Antibody Fv substitutions at a helical site on urease subunit gamma

This site on urease subunit gamma asks an antibody to handle mixed chemistry in a small space. Charged and polar side chains lie beside leucines and aromatic rings on a set of helices and a short loop, so covering the nonpolar surface also takes water away from groups that need partners.

Target sequence: MHLSPQEKDKLLIVTAALLAERRLNRGLKLNHPEAVAWLSFLVLEGARDGKSVAELMQEGTTWLSRNQVMDGIPELVQEVQIEAVFPDGTKLVTLHDPIR

Starting Fv: VH: QVQLVQSGAEVKKPGASVKVSCKASGYTFTDYNIHWVRQAPGQGLEWMGRINPKNGDTKYAPRLQDRVTMTRDTSTSTVYMELSSLRSEDTAVYYCARFDYDEGSLDYWGQGTTVTVSS VL: DVVMTQSPLSLPVTLGQPASISCKSSQSLLALLGDNLLNWFQQRPGQSPRRLIYEGSNRASGVPDRFSGSGSGTDFTLKISRVEAEDVGVYYCMQNYLQSVTFGQGTRLEIK

All structures and outcomes here are model predictions, and experiments might show something different. Binder residues carry the prefix VH or VL, target residues carry none, and numbering is sequential along each chain. Each design is compared with the working design, the best so far, which is initially the starting Fv.

VL A31H replaces a CDR-L1 alanine that only grazes E21 and N25. After this substitution, the binder is predicted to show a large loss in affinity. The model cannot place the variant reliably, but the ring may be too bulky for the space beside the helix.

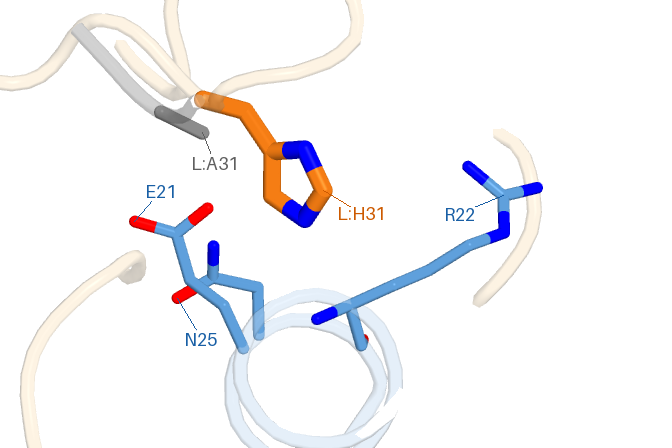
VL A31H, overlaid on the earlier pose near E21, R22 and N25, with the old side chain gray, the new one orange and target residues blue. In every panel, a dashed line is a polar contact in that particular model; the discussion ignores those that don't recur across predictions.

VH F99T, VL L32F and VL L37A come together. VH F99 rests on R26, VL L37 on N25, and VL L32 on L18, E21 and F41, with a backbone hydrogen bond to E21. Per the model, the combination impairs recognition. No dependable pose emerges; disturbed packing is plausible, but no single substitution can be blamed.

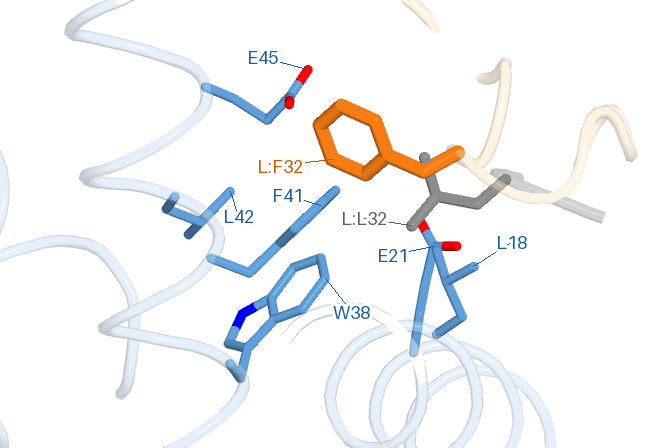
VL L32F beside L18, E21, W38 and F41.

The next design combines VH N33L, VH D102F and VL L98E. VH N33 skims G27, and VH D102 makes a backbone hydrogen bond to R26. VL L98, in CDR-L3, lies against E21, L24 and W38, with backbone hydrogen bonds to N25 and Q68. Were the binder to take these on, the expected result would be a large loss of binding. The pose is uncertain, though a carboxylate near E21 could be repelled.

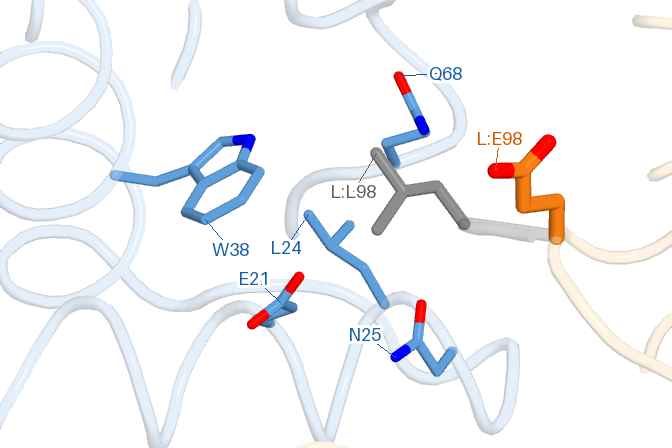
VL L98E among E21, L24, N25, W38 and Q68.

VL L98F exchanges that same leucine for an aromatic ring. The modelled interaction is essentially unaffected. Phenylalanine covers E21, L24, N25 and W38 and keeps the backbone bond to N25, while the Q68 bond and the bond from VL Q99 to the L28 backbone disappear. There seems to be room for a ring but no net reward.

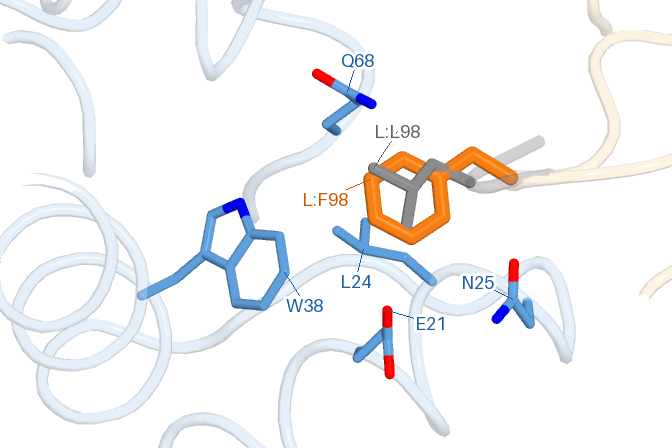
VL L98F with E21, L24, N25 and W38.

VH D57Q alters a CDR-H2 residue resting on K29, and VL L32K alters the leucine against L18, E21 and F41. The computed consequence is that binding worsens. There is no trustworthy structure to inspect, but placing a charge beside L18 and F41, or removing one near K29, could be costly.

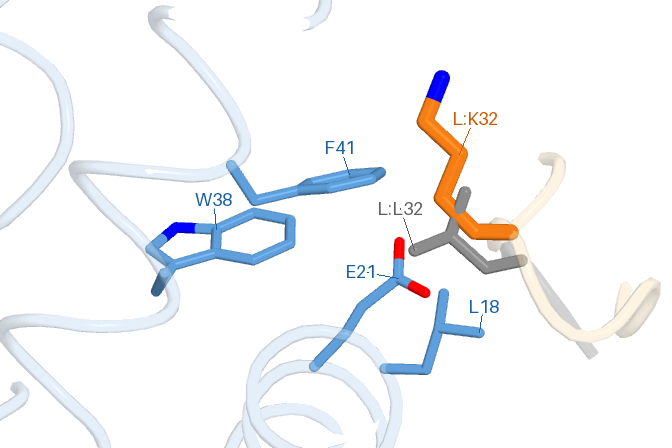
VL L32K near L18, E21, W38 and F41.

VL L37Q and VL L98N put amides in place of the leucine on N25 and the leucine on E21, L24 and W38. Introduced into the working design, they produce no net change in predicted binding. VL Q37 stays on N25 and hydrogen-bonds to R26, while VL N98 bonds to N25 and Q68 but gives up the leucine's packing. VH D57 and VH K59 also leave K29 and N67, so polar gains may offset packing losses.

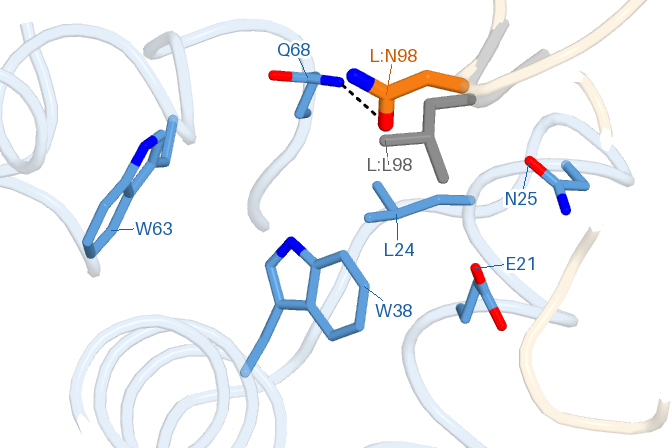
VL L98N with L24, N25, W38, W63 and Q68.

VH D102F, now alone, changes the CDR-H3 aspartate whose backbone bonds to R26. Afterward, the binder is expected to show roughly equal affinity. The bond persists, presumably because it does not depend on the side chain. This points toward VH N33L or VL L98E in the earlier combination.

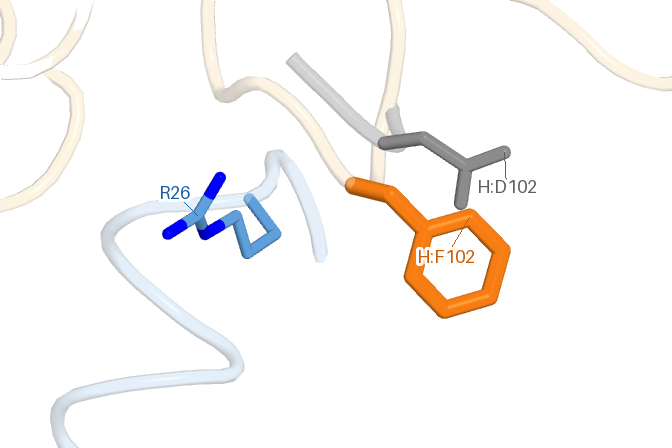
VH D102F beside R26.

VL A31G removes the methyl group that brushes E21 and N25. Per the model, recognition probably stays intact. Glycine still skims E21, but VL L98 loses its E21 packing and Q68 bond, VL Q99 loses its bond to the L24 backbone, and VL D35 approaches the like-charged E21. These contacts do not explain the even result.

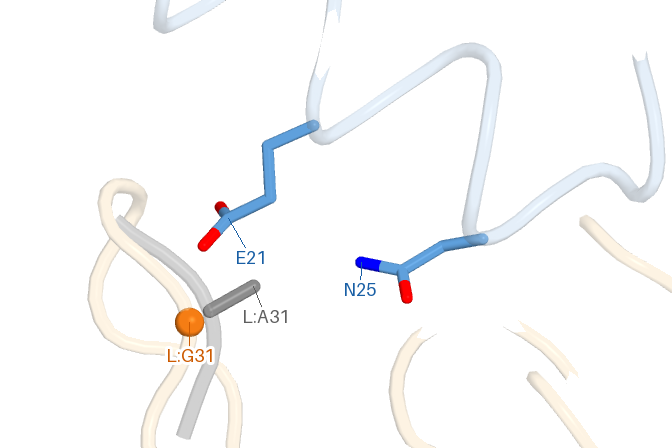
VL A31G next to E21 and N25.

VH D102E lengthens the acidic residue that meets R26 through its backbone. Were the binder to adopt it, the prediction would be no appreciable change in binding. The backbone bond again survives, suggesting that this side chain matters little. The starting Fv remains the working design.

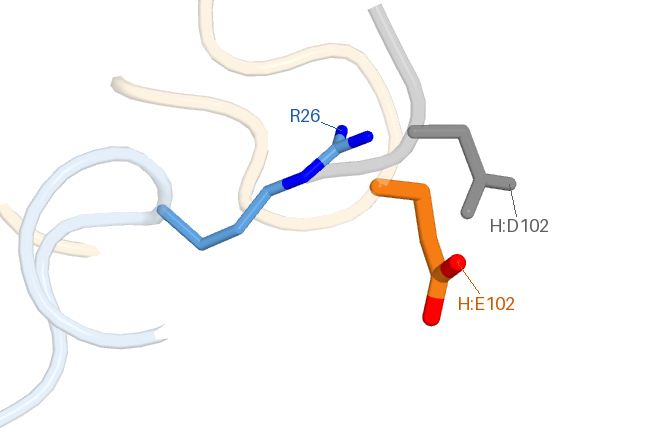
VH D102E beside R26.

VH G104F adds a ring at a CDR-H3 glycine that scarcely reaches R26. The predicted interaction benefits greatly, and this becomes the working design. Phenylalanine lies against N25 and R26, and VL Q99 gains a hydrogen bond to the N25 backbone. Filling empty space apparently outweighs the loss of the VL E55 salt bridge to R26, the VH D102 bond to R26 and the VH Y101 contact with L28.

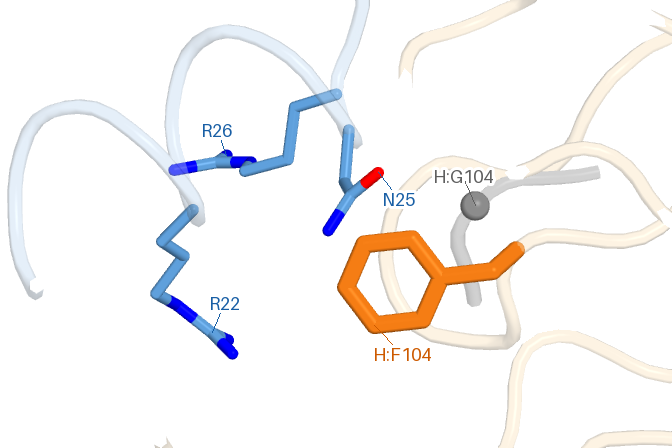
VH G104F with R22, N25 and R26.

VH N55D, VH Y101G and VH F104Y follow together. VH N55 has no lasting target contact, VH Y101 leans on R26, and VH F104 covers N25 and R26. The computed consequence is that binding improves, and all three are carried forward. VH D55 forms a salt bridge with K29, VH G101 hardly meets R26, and VH Y104 keeps the ring's packing while hydrogen-bonding to R22. VL L33 also settles against R22. Either new polar contact could contribute, but their effects are not separated.

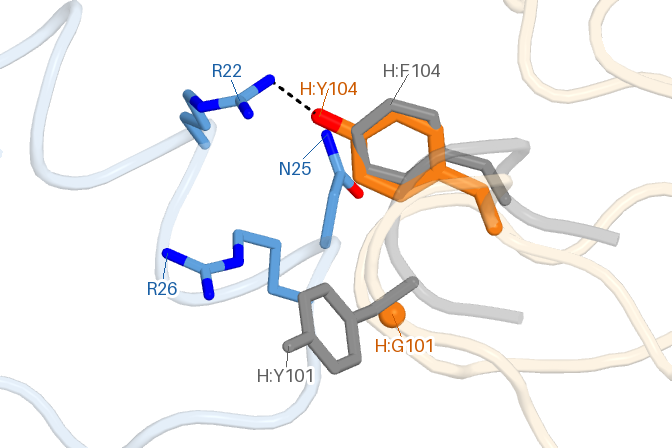
VH F104Y and VH Y101G with R22, N25 and R26.

VH R50P replaces a CDR-H2 arginine that has no persistent partner on the target. Introduced into the working design, it produces no net change in modelled binding and is not kept. Proline finds no partner either, which probably explains the indifference.

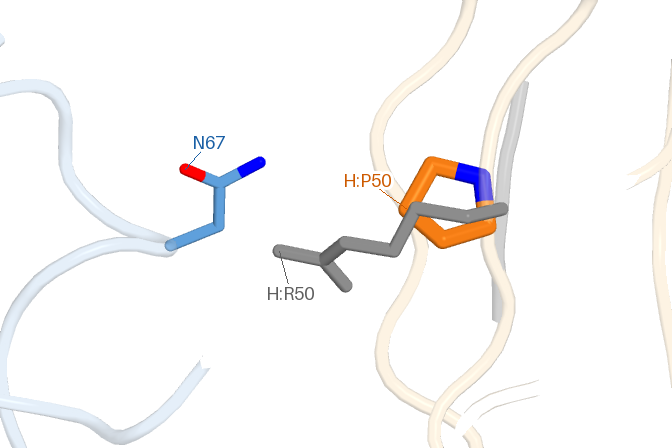
VH R50P shown with N67.

VH D57E lengthens an aspartate that now both touches K29 and forms a salt bridge with it, while VH Y104H replaces the tyrosine on R22, N25 and R26. After both, the binder is predicted to lose affinity. VH E57 preserves the K29 contacts and reaches N67, whereas VH H104 retains only N25, making histidine the likelier cause.

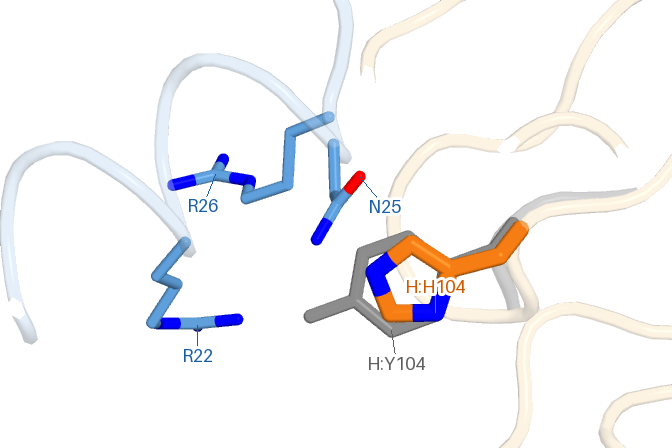
VH Y104H near R22, N25 and R26.

VH D57Q neutralizes that partner of K29, and VL L98K replaces a leucine now resting on L24 with a backbone bond to N25. Per the model, the pair impairs recognition. VH Q57 touches K29 without a salt bridge, and VL L33 leaves R22. VL K98 keeps the leucine's contacts and adds a hydrogen bond to the W63 backbone. The missing charge pair may be responsible, though the lysine cannot be cleared.

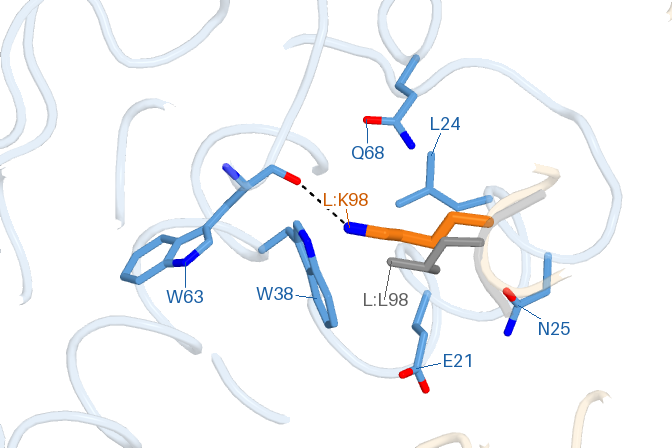
VL L98K with L24, N25, W38 and W63.

VH F99L, VH Y104S and VL L32R change the ring on R26, the ring spanning R22, N25 and R26, and the leucine on L18, E21 and F41. Were the binder to take on all three, the expected result would be a large loss of binding. No reliable pose is found; removing aromatic cover while charging a largely nonpolar contact is a plausible cause.

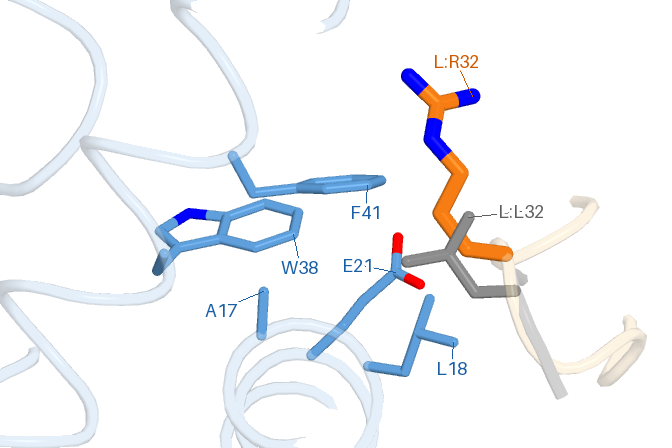
VL L32R among A17, L18, E21, W38 and F41.

VH Y104H alone replaces the tyrosine that bonds to R22 and covers N25 and R26. The modelled interaction suffers. Histidine again contacts only N25, suggesting that the smaller ring cannot engage the arginines and is enough to account for the loss seen alongside VH D57E.

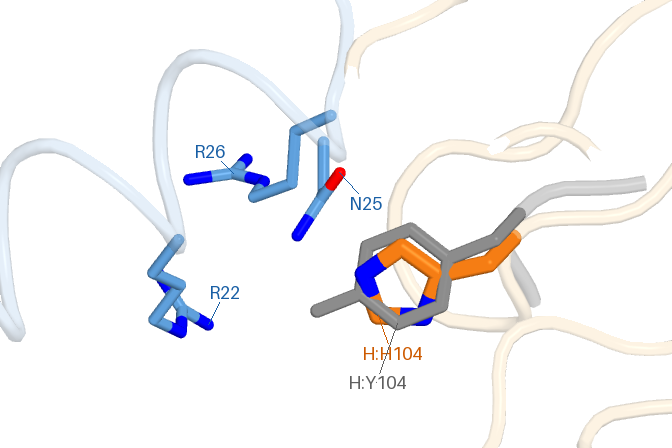
VH Y104H with R22, N25 and R26.

VH N33I and VL D35E change a CDR-H1 asparagine at the edge of G27 and a CDR-L1 aspartate that now only brushes R22. The computed consequence is that binding improves, and both are kept. VH I33 sits against G27, VL E35 remains marginal at R22, and the VH D55 salt bridge to K29 is lost. A branched nonpolar side chain may fit well over the exposed glycine backbone, although neither substitution is tested alone.

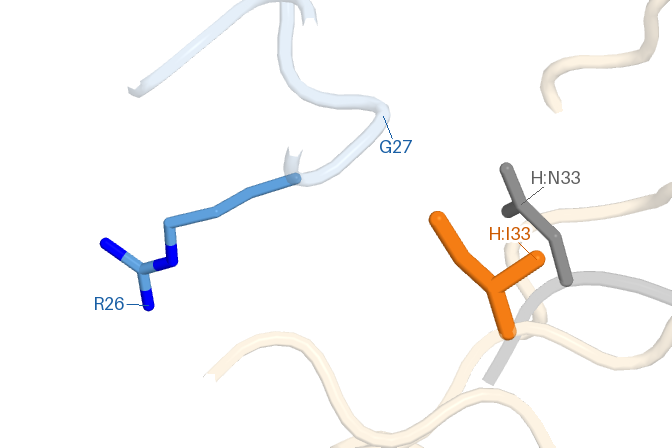
VH N33I beside R26 and G27.

The best design overall carries VH N33I, VH N55D, VH Y101G, VH G104Y and VL D35E. It is predicted to bind far better than the start, and its interface is modelled with confidence.

Final Fv: VH: QVQLVQSGAEVKKPGASVKVSCKASGYTFTDYIIHWVRQAPGQGLEWMGRINPKDGDTKYAPRLQDRVTMTRDTSTSTVYMELSSLRSEDTAVYYCARFDGDEYSLDYWGQGTTVTVSS VL: DVVMTQSPLSLPVTLGQPASISCKSSQSLLALLGENLLNWFQQRPGQSPRRLIYEGSNRASGVPDRFSGSGSGTDFTLKISRVEAEDVGVYYCMQNYLQSVTFGQGTRLEIK

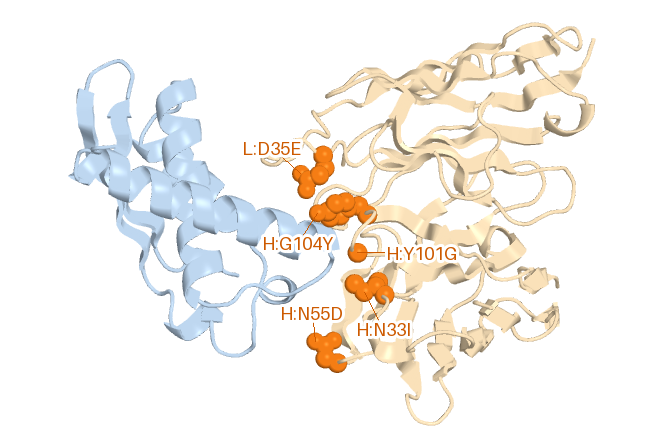
The whole final complex, with the target pale blue, the binder pale orange and side chains that differ from the start as orange spheres.

The predictions favor, most clearly, a large aromatic at VH 104 lying over N25 and R26. Tyrosine there also reaches R22, while glycine and histidine fare worse. Around it, the favored interface has VH F99 on R26, a nonpolar VH I33 on G27 and an acid at VH 57 paired with K29. VL L32 covers A17, L18, E21 and F41, with VL L33 on L18, while VL Y97 hydrogen-bonds to E21, and VL L98 and VL Q99 bond to N25.

The model tolerates variation at VH 102, proline at VH 50 and the neutral replacements tried at VL 98. It favors keeping VL 31 small. Replacing VL L32 or VH F99, neutralizing VH D57 and charging VL 98 also look best avoided, though that evidence comes entirely from combined substitutions.